Student: Two sequences to start from. The target is Endonuclease I, an enzyme that cuts DNA, and the sequence may be only one domain of it: MKVRYRSKFEENIVNEIKKKKIKYKYEEYEIDYTQPAIDRTYLPDLYFPKTNIFVELKGRLTIEDRKKHLWIQDQTDFDIRFCFMNANNKIRKGSKTKYSDWCEANNFIWCDKNIPLDWMKQ
The binder is a 69-residue minibinder, and this is its starting form: ESEEELVARLYKSLSEALLASESMSESSKKNNLRALDLAYKRFLKKGKKAFKFFMSVYKNTAAAYEAAQ

Folding the sequences together gives this model.
């Protein structure tokens, strides 16, 4: 079976190895390593000083967003809420789970389209 | 009293006050009851880690209730 090399350079090197009848392996051995944990900073879209409430404005709630916000909820005590452009959107194609359903399941406070006045002052 | 006992007492008391309020709009009652309910559920799940979060939601909800009286 013909091997597809990533470049002509690699092909030329391997051809020279073959000519010398040297045993070799090409892209056949995986080597595991662990990448260190990465510290991250999150910047909410809005902060209301009167209530100490942070609001994230979301048109889309991606899998990356959901993972991030679950980590933040687990690690912090900040009151971070969602304001969705459309809370009835599905979390992915083919899912029955709406953004609002995901929030309810994970105890996130959310609103649809408009931020309640009580979040902004009092 | 323990944090669990305090949170349960505050949740019950404020939830009842919100439901009984004649001066709060239905929209404000609904939004505030939902926020308080979700904060309580987070506290039940996470315990001590969510205590400050619950108390912050409680304080804001109590302030909204008092402002409407």
């Amino acid at each position: 079976m013909k091997v597809r090399y990533r470049s002509k350079f690699e092909e030329n090197i391997v051809n020279e190895i073959k000519k010398k009848k040297i045993k070799y392996k090409y892209e056949e051995y995986e080597i595991d390593y662990t990448q260190p944990a990465i510290d991250r900073t999150y910047l909410p879209d809005l902060y209301f000083p009167k209530t100490n409430i942070f609001v994230e404005l979301k048109g889309r709630l991606t899998i990356e967003d959901r993972k991030k916000h679950l980590w933040i909820q687990d690690q912090t005590d900040f009151d971070i809420r969602f304001c969705f452009m459309n809370a009835n959107n599905k979390i992915r194609k083919g899912s029955k789970t709406k953004y609002s359903d995901w929030c309810e399941a994970n105890n996130f406070i959310w609103c649809d389209k408009n931020i309640p006045l009580d979040w902004m002052k009092q | 009293e323990s944090e669990e006992e305090l949170v349960a007492r505050l949740y019950k008391s404020l939830s009842e006050a919100l439901l009984a309020s004649e001066s709060m709009s239905e929209s404000s009652k609904k939004n505030n009851l939902r926020a308080l309910d979700l904060a309580y559920k987070r506290f039940l799940k996470k315990g001590k880690k969510a205590f400050k979060f619950f108390m912050s939601v409680y304080k804001n909800t109590a302030a909204a209730y008092e402002a409407a009286q």
Where on the target does the binder sit, and which of its residues do the work?

Tutor: Helices 2 and 3 of the binder face the target. On helix 2, S28 and N32 hydrogen-bond to the target's D118, R34 forms a salt bridge with E104, A35 and L38 pack against I109, and R42 lies on Q73 while its side chain hydrogen-bonds to the backbone of N107. K46 reaches the backbone of Q73. On helix 3, K52 and F53 pack against D77, F53 also touches D79, N60 holds T51, and A63 rests on Q122. So the site mixes acidic residues with a greasy spot at I109. Every structure and every verdict we discuss is a computer prediction; nothing here has been measured in a laboratory.

Student: The first design carries K52G/S56R, both on helix 3. K52 packs on the target's D77, and S56 only grazes T51. What happens?

Tutor: The pair is predicted to be advantageous, so both substitutions enter the template. G52 keeps only a slight contact with D77, while the R56 side chain hydrogen-bonds to that residue's backbone. Nearby, V57 now packs on I109 and N60 on I53. A plausible reason is that a long, charged arginine can reach a partner that a small serine can't, but the two changes come together and can't be credited separately.

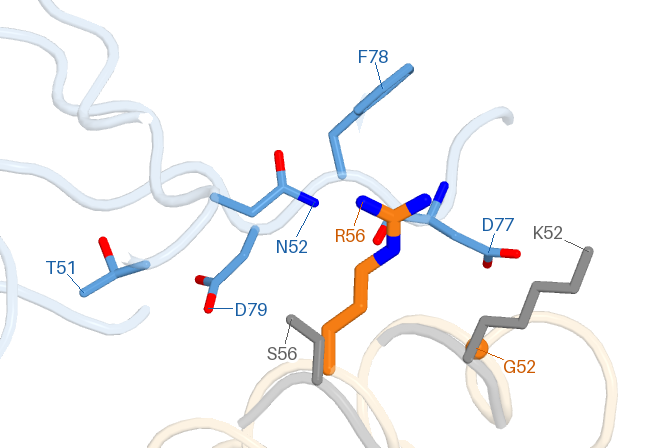
S56R and K52G near target residues T51, N52, D77, F78 and D79, with the old side chains in gray, the new ones in orange and the target in blue. The close-ups each come from a single predicted structure, whose polar contacts are dashed; a bond that most other predictions lack is treated as absent in the text.

Student: Next is N31D on helix 2, where N31 packs against the target's P116.

Tutor: It is predicted to be tolerated, scoring level with the template, which keeps N31. D31 packs on P116 just as asparagine does. The two side chains are nearly the same size, which probably explains why so little changes.

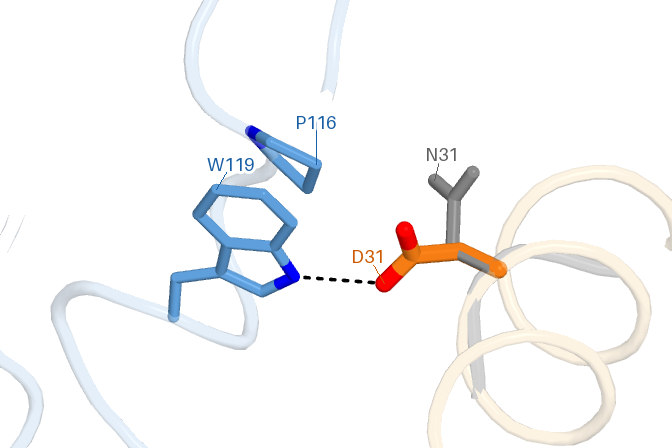
N31D beside target residues P116 and W119.

Student: And K41G? K41 is on helix 2, close to the target's N107 but hardly in contact with it.

Tutor: K41G outperforms the template in silico and is carried forward. The contacts don't tell us why: glycine touches N107 as lightly as lysine does, and no other contact is seen to change.

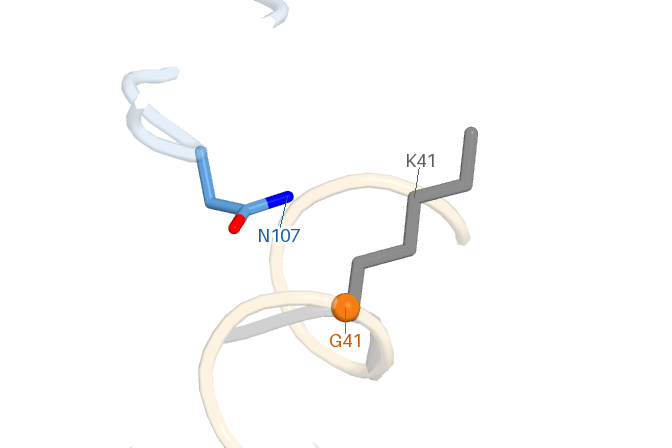
K41G near target residue N107.

Student: Now S28Y, at the start of helix 2. S28 hydrogen-bonds to the target's D118.

Tutor: Predicted affinity falls, and S28 stays. Y28 packs on D118 but no longer makes the hydrogen bond. Elsewhere R34 regains a salt bridge with E104 and K45 packs on N107, yet these gains don't make up the difference. Perhaps a bulky aromatic ring resting on a charged aspartate is a poorer match than a small hydroxyl bonded to it.

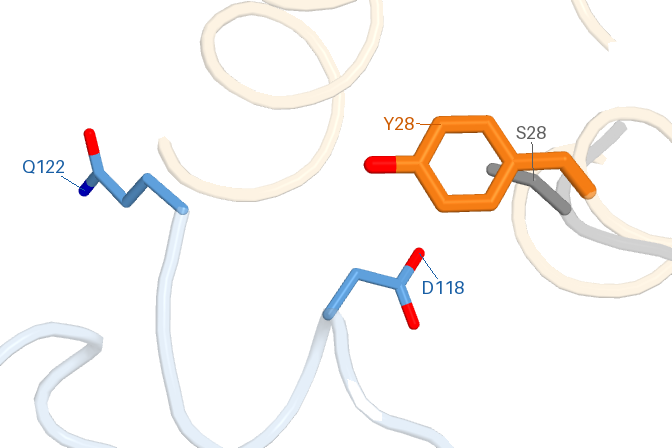
S28Y near target residues D118 and Q122.

Student: The next design joins R56Q/A63Q on helix 3. In the current template R56 lies lightly against the target's N52, D77, F78 and D79, and A63 packs on Q122.

Tutor: This one is predicted to be badly damaging, and the template is unchanged. The model can't place the variant reliably, so its contacts can't be read. Glutamine at 56 gives up a positive charge close to two aspartates, which may matter, but A63Q changes at the same time and the blame can't be divided.

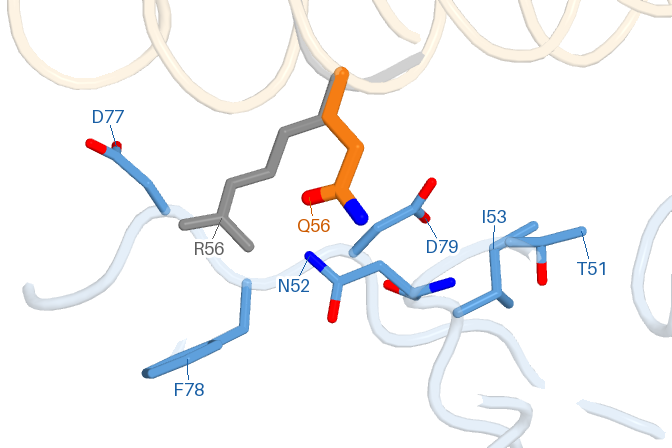
R56Q, laid onto the earlier design's pose, near target residues T51, N52, I53, D77, F78 and D79.

Student: What about F53M on helix 3? F53 packs on the target's D77, D79 and I109.

Tutor: It scores far below the template, so F53 remains. Again the model finds no dependable placement. Methionine is hydrophobic too, so a simple loss of greasiness doesn't account for the result, and the contacts offer no better answer.

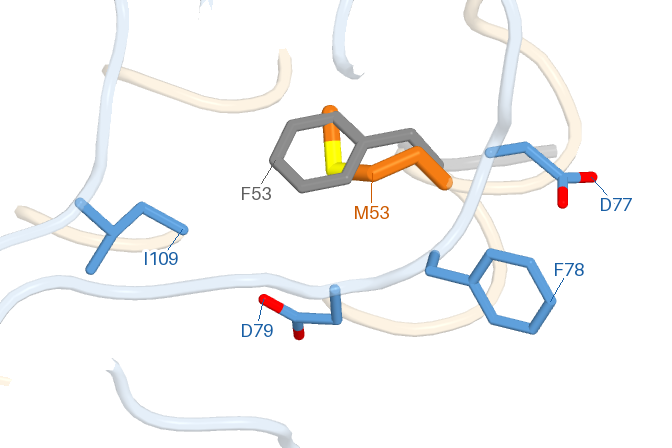
F53M near target residues D77, F78, D79 and I109.

Student: The same position again, this time F53Y.

Tutor: F53Y is predicted to be helpful, and Y53 joins the template. Tyrosine keeps its packing on D77 and D79 but loses the contact with I109, while the backbone of L38 gains a hydrogen bond to N107. With one contact lost and another gained, the cause of the improvement stays open.

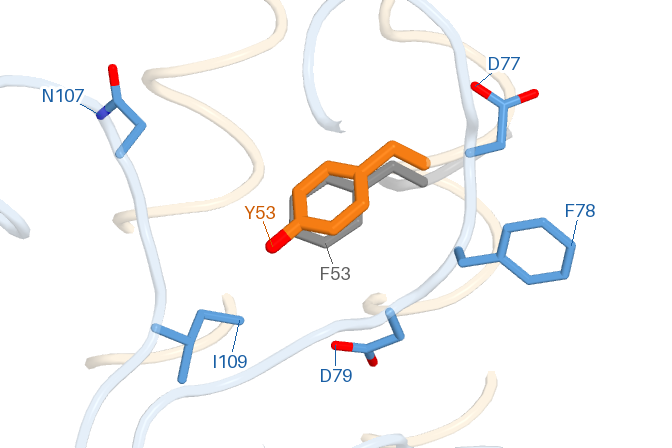
F53Y near target residues D77, F78, D79, N107 and I109.

Student: On helix 2, N32H. N32 hydrogen-bonds to the target's D118.

Tutor: Predicted affinity drops sharply, and N32 is kept. The model loses confidence in where the variant sits. Histidine's ring is larger than asparagine's compact side chain, so it may simply not fit as well beside D118.

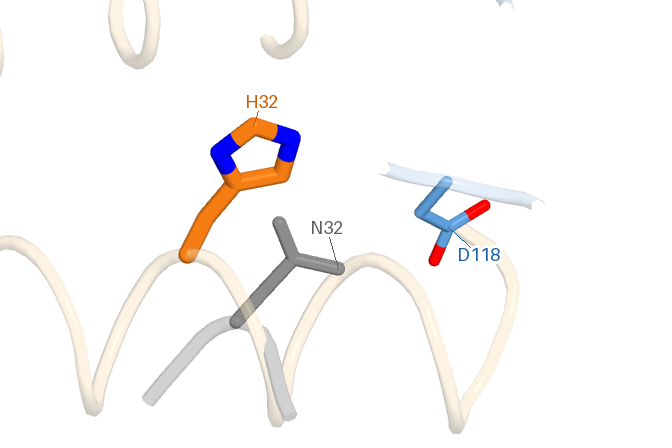
N32H beside target residue D118.

Student: Then A35G/V57I, one on each helix. Both A35 and V57 pack on the target's I109.

Tutor: Together they are predicted to be strongly harmful, and neither is carried forward. G35 hardly meets I109, whereas I57 still packs there and adds D79. Three contacts vanish elsewhere: N31 with P116, Y53 with D79, and N60 with T51. Glycine has no side chain with which to cover a greasy isoleucine, which may contribute, but the pair doesn't show which change does the harm.

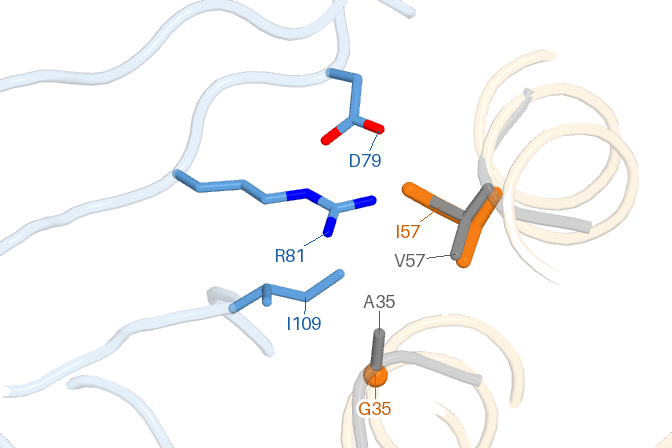
V57I and A35G near target residues D79, R81 and I109.

Student: D37R comes next, on helix 2. D37 has no steady contact with the target.

Tutor: It scores above the template, and R37 is kept. The arginine forms a salt bridge with the target's E104, and A64 now packs on D118. There are losses as well: L38 and K45 give up hydrogen bonds to N107, and A63 leaves Q122. The likeliest benefit is the charge reversal, which puts a positive side chain by an acidic one.

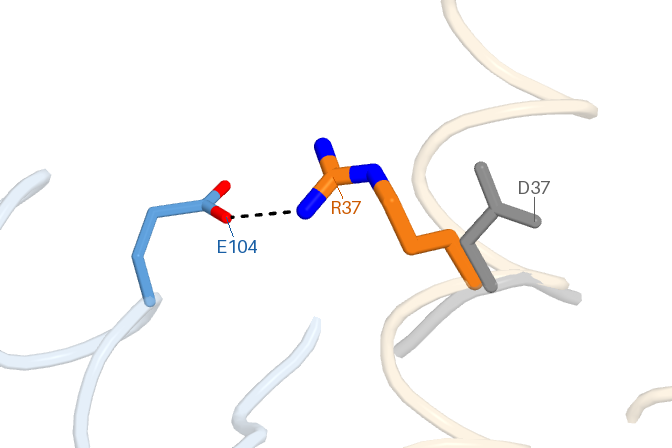
D37R near target residue E104.

Student: Four at once now: N32R/L38R/Y53R/N60V. N32 bonds to the target's D118; L38 packs on E104, N107 and I109; Y53 packs on D77 and D79; and N60 packs on T51 and I53 while its side chain bonds to T51's backbone.

Tutor: The set is predicted to be severely damaging, so the template stands. No trustworthy placement emerges. One possible contributor is L38R, which puts a charged side chain where a hydrophobic one covers I109, but with four contact residues altered no single culprit can be named.

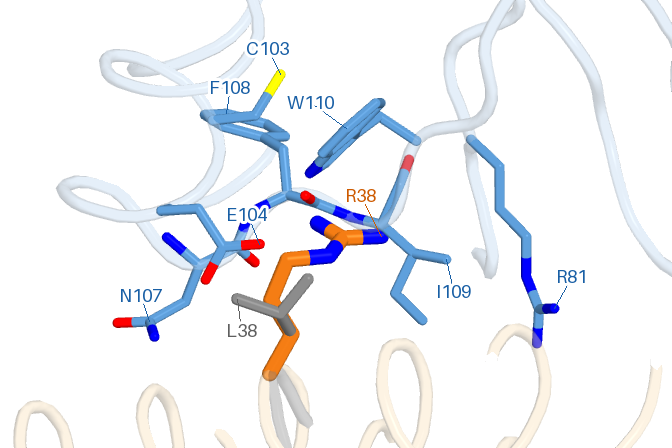
L38R, laid onto the earlier design's pose, near target residues R81, C103, E104, N107, F108, I109 and W110.

Student: Another group: A35G/L38R/G41V/Y53R. A35 and L38 sit on the target's I109, G41 brushes N107, and Y53 packs on D77 and D79.

Tutor: It falls far short of the template in silico, and nothing is adopted. The model can't settle the variant on the site. A35G and L38R both take hydrophobic cover away from I109, a reasonable suspicion though not a proof, since G41V and Y53R change alongside them.

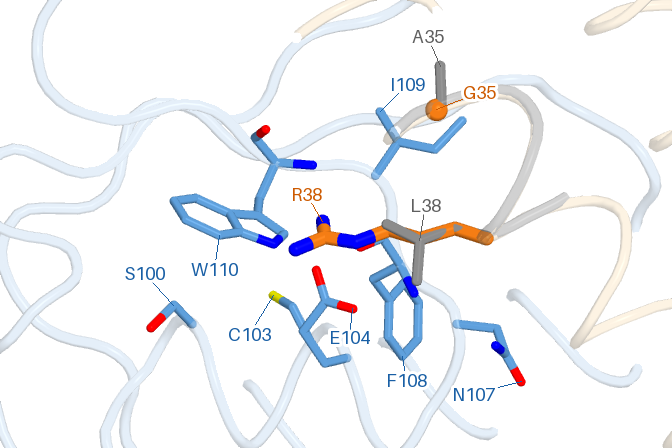
L38R and A35G, laid onto the earlier design's pose, near target residues S100, C103, E104, N107, F108, I109 and W110.

Student: How does N31D/L38M/R56E/A64I fare? N31 packs on the target's P116, L38 on E104, N107 and I109, and A64 on D118, while R56 lies lightly by N52 and D77.

Tutor: Very poorly: predicted affinity falls a long way, and the template is retained. The placement is unreliable once more. N31D is harmless when tried alone, so suspicion shifts to the other three. R56E puts a negative charge near the acidic D77, which may cause repulsion, but L38M and A64I could matter just as much.

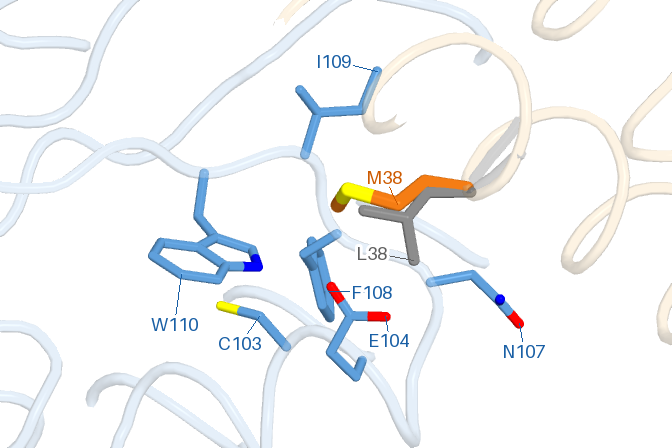
L38M, laid onto the earlier design's pose, near target residues C103, E104, N107, F108, I109 and W110.

Student: Now E22K/N31D/Y53V/A63G. E22 is in a loop away from the target, N31 packs on P116, Y53 on D77 and D79, and A63 only skims Q122.

Tutor: The combination is predicted to be advantageous, and all four substitutions enter the template. K22 still has no steady contact, D31 keeps P116, V53 keeps both aspartates, and G63 lets go of Q122. Around them, the backbone of G41 gains a hydrogen bond to N107. The R42 side chain now bonds to the backbones of T76 and F78 instead of N107, and K46 no longer packs on Q73. The rearranged hydrogen bonds may help, but the benefit belongs to the group, not to any one member.

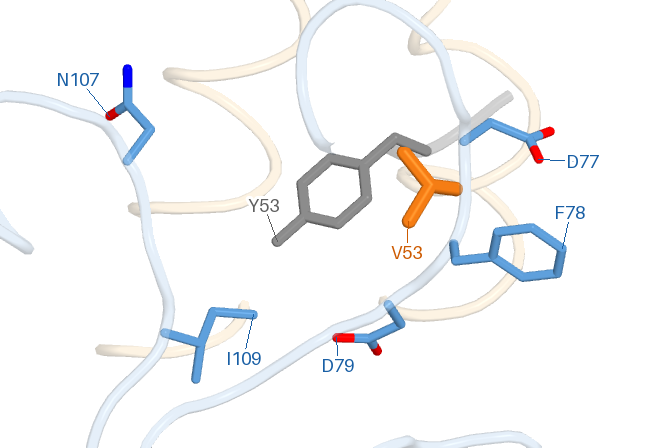
Y53V near target residues D77, F78, D79, N107 and I109.

Student: R42L tests that arginine directly. R42 packs on the target's Q73 and bonds to the backbones of T76 and F78.

Tutor: It is predicted to be highly damaging, and R42 stays. The variant has no dependable pose. Leucine's side chain can't form hydrogen bonds, so it can't replace what arginine does here.

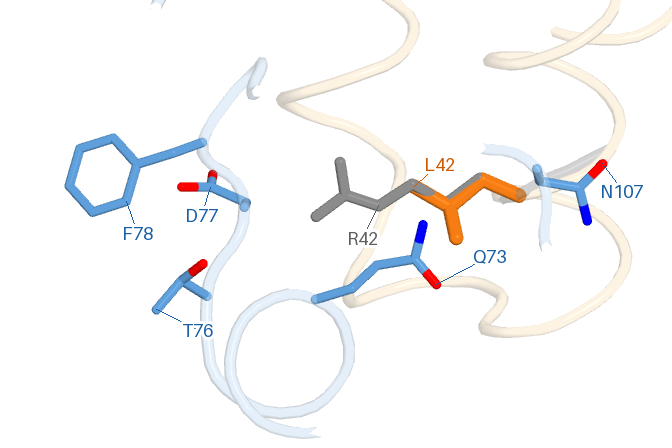
R42L, laid onto the earlier design's pose, near target residues Q73, T76, D77, F78 and N107.

Student: And R37Y, which replaces the arginine that forms a salt bridge with the target's E104?

Tutor: R37Y scores far below the template, which keeps R37. Y37 makes only fleeting contact with E104. Tyrosine is normally uncharged, so the salt bridge is gone, and that is the likely reason.

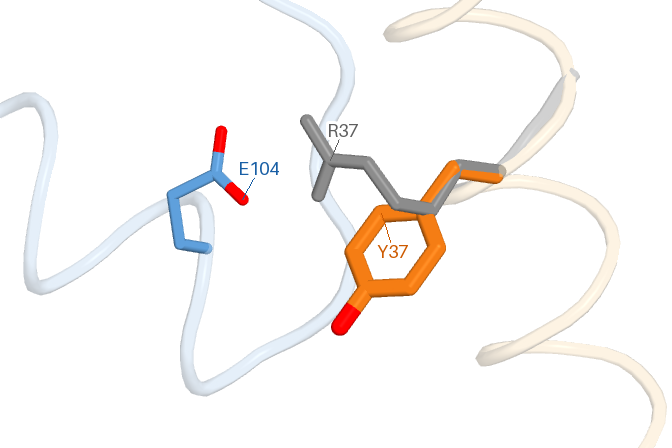
R37Y near target residue E104.

Student: Next, L38Y/N60T. L38 packs on the target's E104, N107 and I109; N60 packs on T51 and bonds to its backbone.

Tutor: The pair is predicted to be very harmful, and both original residues remain. The variant's contacts aren't known, so they can't explain the result. Tyrosine is larger and more polar than leucine, which may suit I109 less well, but N60T could be responsible too.

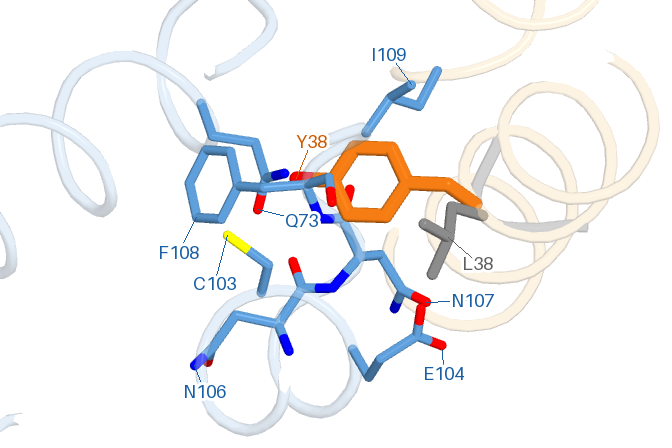
L38Y, laid onto the earlier design's pose, near target residues Q73, C103, E104, N106, N107, F108 and I109.

Student: R42Q, then. Glutamine is at least polar.

Tutor: Even so, it greatly underperforms the template in silico, and R42 is retained. The model gives no reliable placement. Glutamine can hydrogen-bond, but it is shorter than arginine and carries no charge, so polarity alone seems not to be enough.

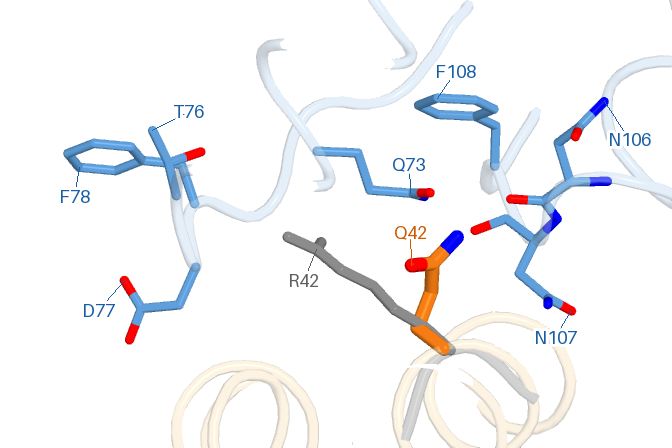
R42Q, laid onto the earlier design's pose, near target residues Q73, T76, D77, F78, N106, N107 and F108.

Student: R37L/R42H/K46I/R56K changes four basic residues. R37 pairs with the target's E104, K46 with D74, and R56 with D77, while R42 holds Q73, T76 and F78.

Tutor: Predicted affinity collapses, and none of the four is kept. The pose is unreliable here as well. R37L and K46I remove positive charges that face acidic residues, a likely part of the trouble. R56K keeps its charge, and the design can't show whether that swap matters.

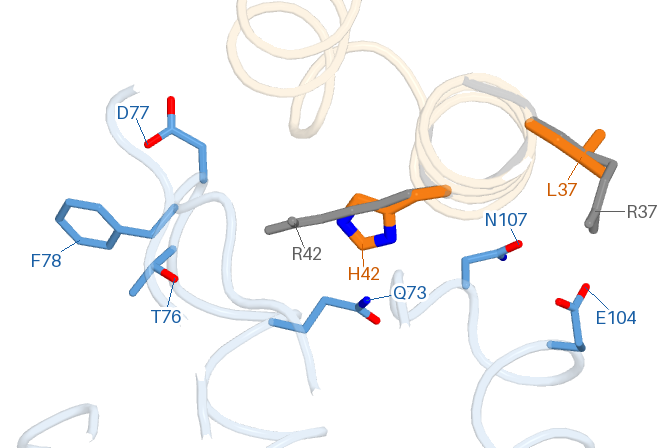
R42H and R37L, laid onto the earlier design's pose, near target residues Q73, T76, D77, F78, E104 and N107.

Student: So which design is the overall best?

Tutor: The one completed by E22K/N31D/Y53V/A63G. It differs from the starting binder by E22K, N31D, D37R, K41G, K52G, F53V, S56R and A63G, and is predicted to be far better than it. Its sequence: ESEEELVARLYKSLSEALLASKSMSESSKKDNLRALRLAYGRFLKKGKKAFGVFMRVYKNTAGAYEAAQ

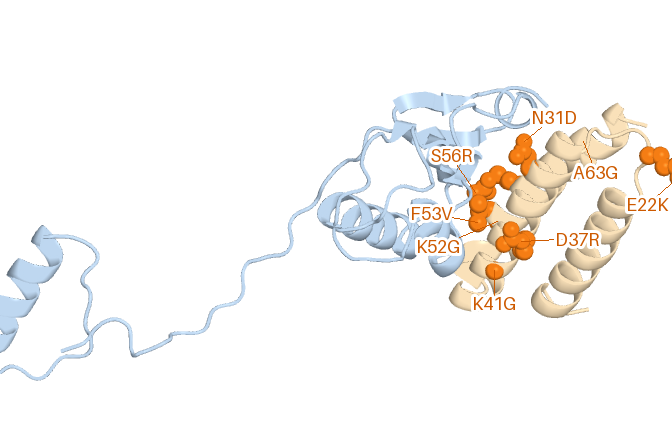
The whole final complex, with the target in pale blue, the binder in pale orange and the side chains that differ from the start as orange spheres.

Student: What does this target want from a binder?

Tutor: Above all, the predictions favor positive side chains facing its acidic residues. R37 pairs with E104, K46 and K49 with D74, and R56 with D77. Losing the charge at 37 is harmful by itself; at 46 and 56 the warnings come only from grouped changes, and K49 is never varied. R42 needs to stay arginine, since leucine and glutamine each fail alone.

Beside D118, small polar residues are favored: S28 over tyrosine, N32 over histidine. I109 appears to want modest hydrophobic cover from A35 and L38. Glycine at 35, and arginine, methionine or tyrosine at 38, appear only in failing combinations, so that advice is tentative. The same caution applies to N60 at T51, where valine and threonine are tried only in company.

Position 53 is harder to reduce to a rule. Tyrosine improves on phenylalanine, valine works within a successful group, methionine fails alone, and arginine appears only in failing groups. Position 31 accepts asparagine or aspartate against P116. At 41, glycine is preferred to lysine, for reasons the contacts don't reveal.

In short, the predictions favor keeping the basic residues opposite the acids, small polar groups at D118 and compact greasy ones at I109, and they advise against trading away R37 or R42.